# Mutations in a minibinder against a bacterial DUF6810 domain-containing protein

The starting design is a 65-residue minibinder that lays two helices against a bacterial DUF6810 domain-containing protein. All structures and outcomes here are computed, not measured, and real binding may differ.

Target sequence: MKVTKIKYYLLLIIIIGCTNQDTNFIEIEQFNNNGSYLNIDNFKNIGFKVLKEYDVSGLENADSAFFGWMKDELNNTYDYELRFYDTHDNAINSVGIIEEIIGEDAILASRDVAWKEGNSDRRVNRRGAGSGPGSAKAKYLHYIIYGNTVILCEGLSVEESKKICTNFINQIIQ

Starting design: NYKGMTPEEKAEELRELYFDYMEMMSKLKRRLEKAEGDEGKRKWIKKRIKEVKEKFIKEAREILQ

The predicted pose of the binder on its target:
Amino acid sequence: MKVTKIKYYLLLIIIIGCTNQDTNFIEIEQFNNNGSYLNIDNFKNIGFKVLKEYDVSGLENADSAFFGWMKDELNNTYDYELRFYDTHDNAINSVGIIEEIIGEDAILASRDVAWKEGNSDRRVNRRGAGSGPGSAKAKYLHYIIYGNTVILCEGLSVEESKKICTNFINQIIQ
Amino acid sequence: NYKGMTPEEKAEELRELYFDYMEMMSKLKRRLEKAEGDEGKRKWIKKRIKEVKEKFIKEAREILQ
Repeated sequence: MKVTKIKYYLLLIIIIGCTNQDTNFIEIEQFNNNGSYLNIDNFKNIGFKVLKEYDVSGLENADSAFFGWMKDELNNTYDYELRFYDTHDNAINSVGIIEEIIGEDAILASRDVAWKEGNSDRRVNRRGAGSGPGSAKAKYLHYIIYGNTVILCEGLSVEESKKICTNFINQIIQ
Repeated sequence: NYKGMTPEEKAEELRELYFDYMEMMSKLKRRLEKAEGDEGKRKWIKKRIKEVKEKFIKEAREILQ
């Protein structure tokens, strides 16, 4: 019987295989310090459509911020918010203000958010069009800080929003 | 601008301000609980809690003048 060293290699292969089971979905690190320095033109070049440029005067150290959409390979349309900083560290320092508008406990009332610009764009208007802000849900359930860029991705669940972010970034780096 | 409001209108404005404040604080406290072990996030959330309290007190005083 082949023994101990082959056993370790088989365990390593299984671990690697488990991490690659979703060959069409490779999770991107949420805080990805990869030396990238991007701006809005990098995104426009791959088909991102800008709907609004936000006033960043209330967003400490931000260079610019945008709301827009892009289609994926299956022709599905998703909304994104993009925030550009001069460094990765400045983007990371904004995590607190990002997380105020992400997910189940998002602050949806514009009076109360730390950064008011674009707040209505961060809500999902599903069913009950004309519902008050208190009944709206957060549009963005996941975000990634990729180099100098903060990327907020819509989704119906955290898992879906992660996949949408990953697919979006993969289109940028290809 | 609260000048020219009746006492009843001021009371309604203050009630709405208080309910918004309580909702905000509830969300911030939940985020603080979820951030256990992450002192950077906890520090930022504590700063926000202080800011929200100070804003509430300031606006409440403006209504009551």

On binder helix 1, Met24 rests against target Ile107 and Asp112, while Arg30 and Lys34 form salt bridges with target Asp105. Binder Lys27 and Arg31 hydrogen-bond to the target backbone at Ala106 and Glu99, respectively.

On helix 2, Trp44 covers target Gly96, Ile97, Glu100 and Ala114. Salt bridges join binder Lys41, Arg48 and Glu59 to target Glu99, Glu100 and Arg111, respectively. Each mutant is made from and compared with the parent sequence, meaning the best design so far.

## Glu59 to Gly

My guess is that mutating Glu59 to Gly leaves binding about unchanged. The salt bridge to target Arg111 disappears, but binder Lys55 gains one with target Asp112, and binder Lys27 settles against target Asp105. These gains may offset the loss. The mutation is not carried forward.

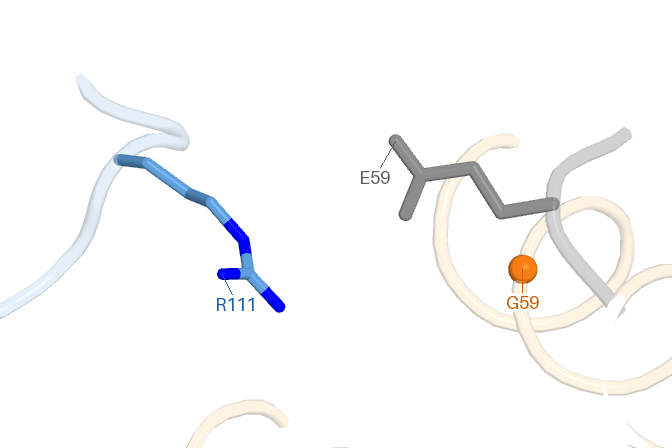
Glu59 to Gly beside target Arg111, with the old side chain in gray, the new one in orange and target residues in blue. Only one of the repeated predictions is pictured each time, with dashes for its possible hydrogen bonds; the text follows the consensus of the predictions, so the two can differ.

## Trp44 to Gln

In this model, Trp44 to Gln appears to leave the binder worse at binding the target. The indole ring lies across target Gly96, Ile97, Glu100 and Ala114, whereas the mutant cannot be placed reliably. A flexible, polar glutamine probably cannot replace that broad surface. Trp44 stays.

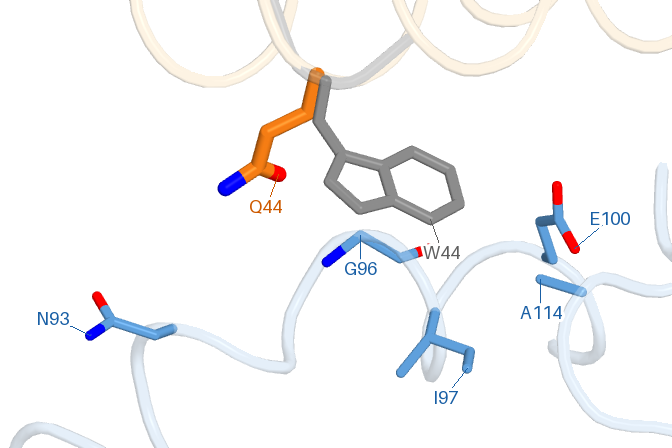
Trp44 to Gln, overlaid on the parent's pose, with target Asn93, Gly96, Ile97, Glu100 and Ala114.

## Trp44 to Tyr

If Trp44 is mutated to Tyr, binding to the target is likely to be better. Tyrosine gives up target Ala114 but still covers Gly96, Ile97 and Glu100. Glycine leaves a flat patch on a helix that suits an aromatic ring, and the smaller ring may fit this one more easily. This mutant becomes the parent sequence.

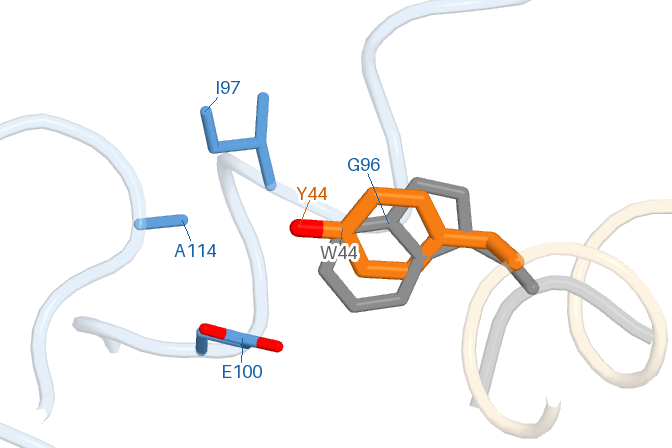
Trp44 to Tyr with target Gly96, Ile97, Glu100 and Ala114.

## Lys41 to Tyr

Against the parent sequence, Lys41 to Tyr is predicted to bind far more weakly. Lysine lies along target Val95 and pairs its charge with Glu99; with tyrosine, the binder's position becomes uncertain. Losing the salt bridge is a likely cause, and the rigid ring may also fit poorly. Lys41 is retained.

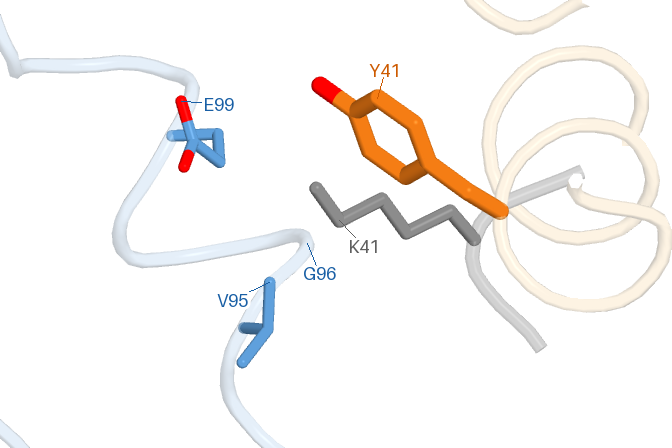
Lys41 to Tyr with target Val95, Gly96 and Glu99.

## Glu33 to Ala and Asp38 to Phe

I expect Glu33 to Ala together with Asp38 to Phe to leave binding much the same. Position 33 is on helix 1 and position 38 is in the loop between the helices. Neither holds a lasting contact with the target before or after, which fits the outcome. Neither mutation is adopted from this mutant.

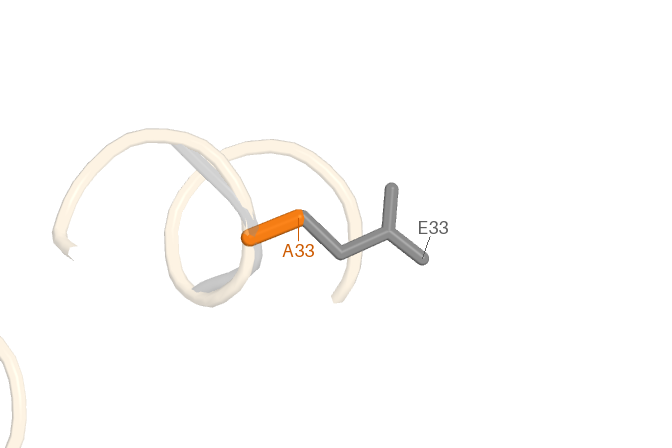
Glu33 to Ala, with no target residue near enough to be drawn.

## Met24 to Val and Arg61 to Lys

In this model, Met24 to Val with Arg61 to Lys appears to make the binder far better at binding. Methionine touches target Ile107 and Asp112, and valine here touches only Asp112. Position 61, on helix 2, stays off the target with either side chain.

The contacts alone do not explain the gain. A compact valine may let helix 1 seat more comfortably, but this mutant does not separate the two mutations. Both enter the parent sequence.

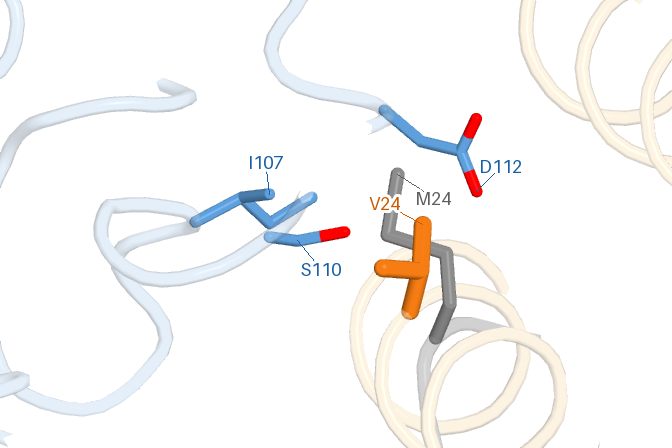
Met24 to Val with target Ile107, Ser110 and Asp112.

## Val24 to Phe

If Val24 becomes Phe, binding is likely to be much poorer. The ring reaches beyond target Asp112 to Ile107, Ser110 and Val113, but binder Arg31 and Tyr44 both lose their packing against target Glu100. Extra bulk here seems to gain local contact at the expense of the fit elsewhere. Val24 stays.

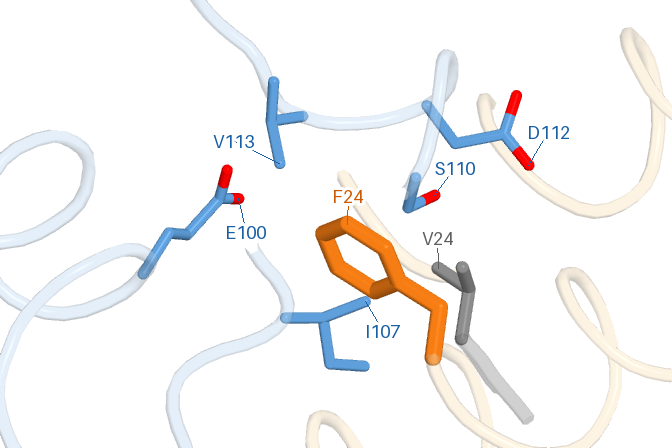
Val24 to Phe with target Glu100, Ile107, Ser110, Asp112 and Val113.

## Tyr44 to Phe and Arg48 to Val

Compared with the parent sequence, Tyr44 to Phe plus Arg48 to Val gives far weaker predicted binding. In the parent, Tyr44 hydrogen-bonds to target Glu100. Binder Arg48 forms a salt bridge with the same glutamate and a hydrogen bond to the backbone of target Asp112.

Neither new side chain can make these polar links, and the mutant has no dependable binding arrangement. Either loss could be responsible, and both mutations are dropped.

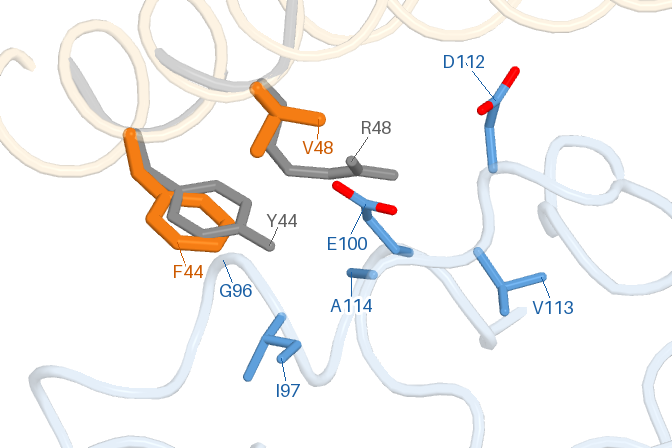
Tyr44 to Phe and Arg48 to Val, overlaid on the parent's pose, with target Gly96, Ile97, Glu100, Asp112, Val113 and Ala114.

## Arg48 to Gln

My guess is that Arg48 to Gln greatly weakens binding. Arginine rests on target Glu100 and Ala114 while linking the Glu100 carboxylate to the Asp112 backbone. Glutamine is shorter and uncharged, and the model cannot settle where this mutant sits. Polarity alone therefore seems insufficient without arginine's reach and charge. Arg48 is retained.

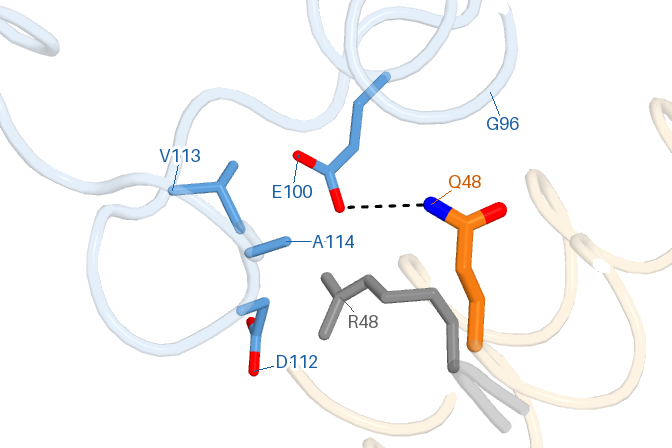
Arg48 to Gln with target Gly96, Glu100, Asp112, Val113 and Ala114.

## Lys27 to Met and Val52 to Tyr

In this model, Lys27 to Met with Val52 to Tyr appears to leave the binder far worse at binding. Lys27 lies against target Asp105 and Ile107 and hydrogen-bonds to the Ala106 backbone. Binder Val52, on helix 2, has no persistent target contact in the parent.

The mutant's placement is uncertain. Methionine lacks lysine's hydrogen-bonding amine, and tyrosine may crowd its surroundings, so either could contribute. Neither is kept.

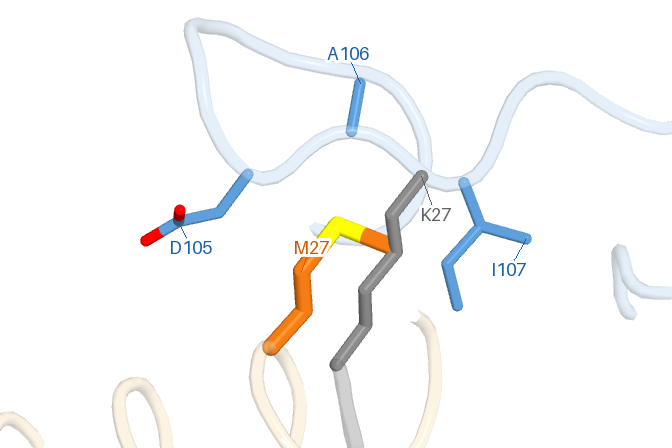
Lys27 to Met with target Asp105, Ala106 and Ile107.

## Val24 to Gln and Tyr44 to Trp

If Val24 to Gln and Tyr44 to Trp are made together, binding is likely to be far poorer. In the parent, Val24 meets target Asp112, and Tyr44 both packs against and hydrogen-bonds to target Glu100. No trustworthy pose emerges for the mutant.

Tryptophan has already fared worse than tyrosine at position 44, and a longer, polar side chain at 24 may add to the cost. The parent sequence is unchanged.

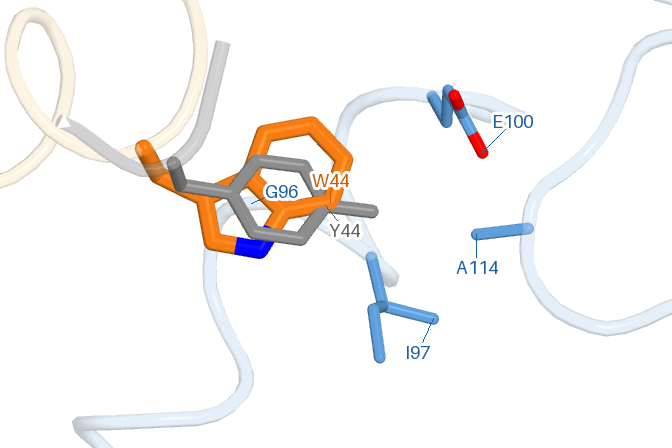
Tyr44 to Trp with target Gly96, Ile97, Glu100 and Ala114.

## Asp38 to Phe and Gly40 to Ala

Against the parent sequence, Asp38 to Phe with Gly40 to Ala is predicted to bind more strongly. Neither original residue engages the target steadily. Now Phe38 reaches from the loop onto a hydrophobic patch of target Phe31, Ile92 and Val95, while binder Ala40 grazes target Asn93.

Phe38 makes no such contact when paired with Glu33 to Ala. Alanine favors helices more than glycine does, so Ala40 may steady the start of helix 2 and help position the ring, though neither mutation is tested alone. Both join the parent sequence.

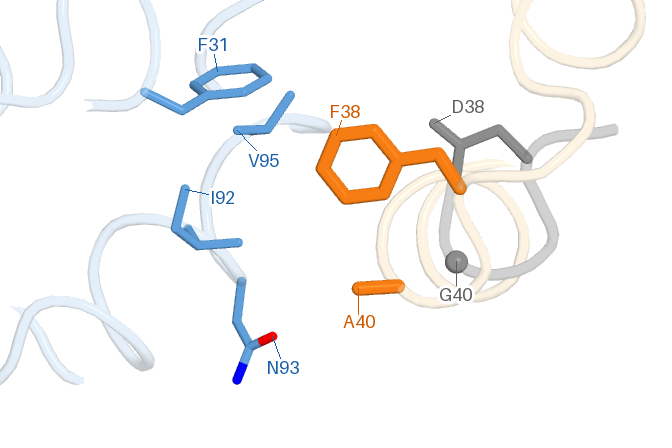
Asp38 to Phe and Gly40 to Ala with target Phe31, Ile92, Asn93 and Val95.

## Lys10 to Arg and Glu36 to Gly

My guess is that Lys10 to Arg with Glu36 to Gly leaves binding essentially unchanged. Position 10 on helix 1 and position 36 in the loop form no stable target contacts in either design, which probably explains their tolerance. These mutations are not carried forward.

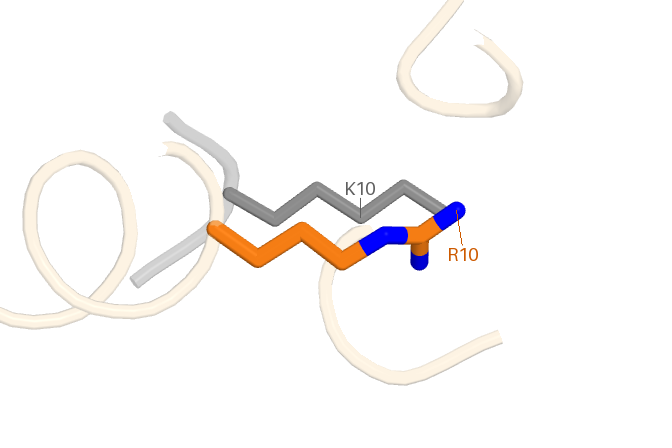
Lys10 to Arg, with no target residue close enough to show.

## Val24 to Met

In this model, returning Val24 to Met appears to leave the binder worse at binding. Both side chains touch target Ile107 and Asp112 in this background, and binder Lys55 even gains packing against Asp112, so the contacts do not account for the decline.

Because binder Lys61 remains, this reversal isolates position 24 and suggests that valine contributes to the earlier paired gain. Val24 stays.

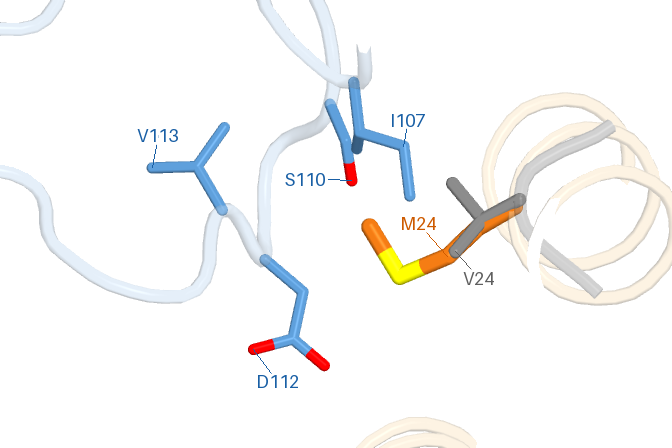
Val24 to Met with target Ile107, Ser110, Asp112 and Val113.

## Lys47 to Arg

If Lys47 is mutated to Arg, binding is likely to be comparable. The lysine, on helix 2, only brushes target Glu60, whereas arginine forms a salt bridge with it. A charge pair at the edge of an interface may gain little over contact with water. The parent sequence keeps Lys47.

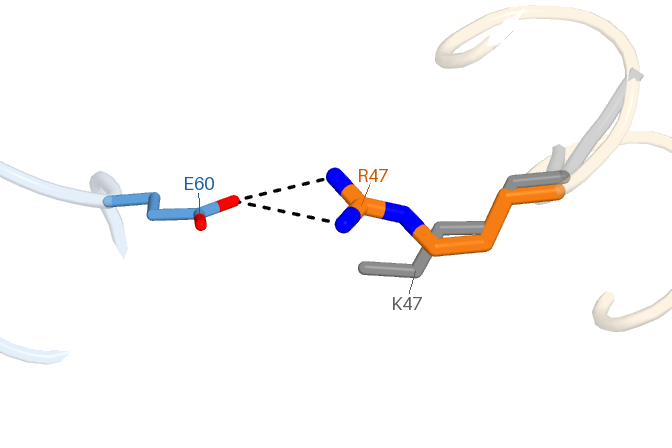
Lys47 to Arg with target Glu60.

## Leu28 to Asp and Lys55 to Tyr

Relative to the parent sequence, Leu28 to Asp with Lys55 to Tyr has far weaker predicted binding. Leu28, on helix 1, rests against target Ile107. Binder Lys55 hydrogen-bonds to the backbone of target Arg111 and pairs with Asp112, despite the nearby positive charge of target Lys116.

The mutant cannot be positioned with confidence. Aspartate would put a charge against a hydrophobic residue, and tyrosine cannot keep the salt bridge, so both are plausible causes. Neither is adopted.

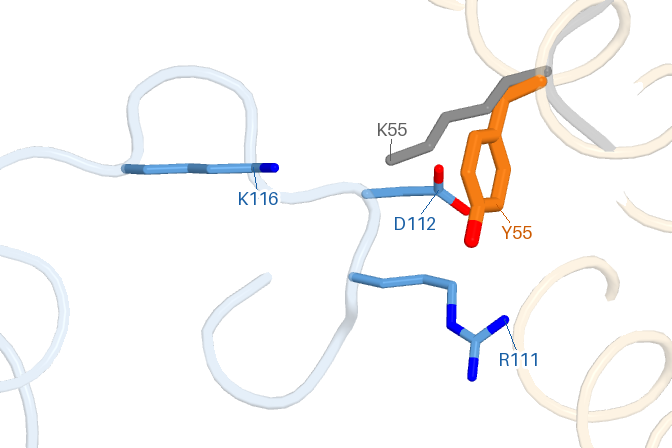
Lys55 to Tyr, overlaid on the parent's pose, with target Arg111, Asp112 and Lys116.

## The final design

The best design combines Met24 to Val, Asp38 to Phe, Gly40 to Ala, Trp44 to Tyr and Arg61 to Lys. It is predicted to bind far better than the starting design, and its interface is modelled with confidence.

Final sequence: NYKGMTPEEKAEELRELYFDYMEVMSKLKRRLEKAEGFEAKRKYIKKRIKEVKEKFIKEAKEILQ

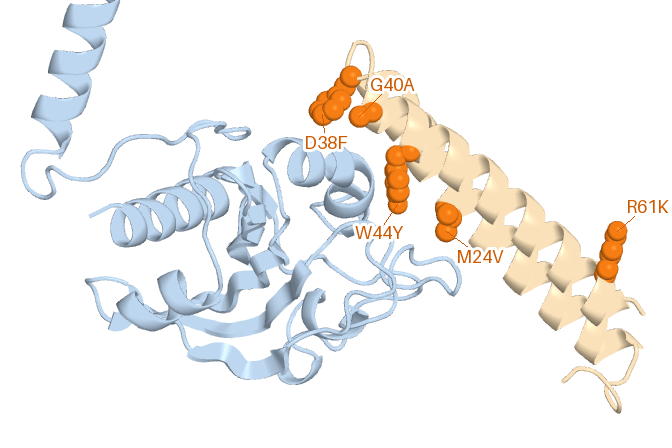
The final complex, with the target in pale blue, the binder in pale orange and side chains that differ from the start as orange spheres.

## What this target wants from a binder

The predictions favor long, positive side chains facing the target's acidic residues. The clearest cases are binder Lys41 at target Glu99 and binder Arg48 between target Glu100 and the Asp112 backbone. Binder Lys27 and Lys55 also bond to the target backbone, although they are mutated only alongside other residues.

For packing, the predictions favor tyrosine at 44, covering target Gly96 and Ile97 and hydrogen-bonding to Glu100. They also favor a compact valine at 24, which joins binder Leu28 against target Ile107. Binder Phe38, accompanied by Ala40, extends the interface onto target Phe31, Ile92 and Val95.

The changes to avoid, on these predictions, are larger side chains at 24, loss of the ring at 44, and neutral replacements at 41 or 48. Removing the outlying salt bridge at 59 or adding one at 47 makes little computed difference.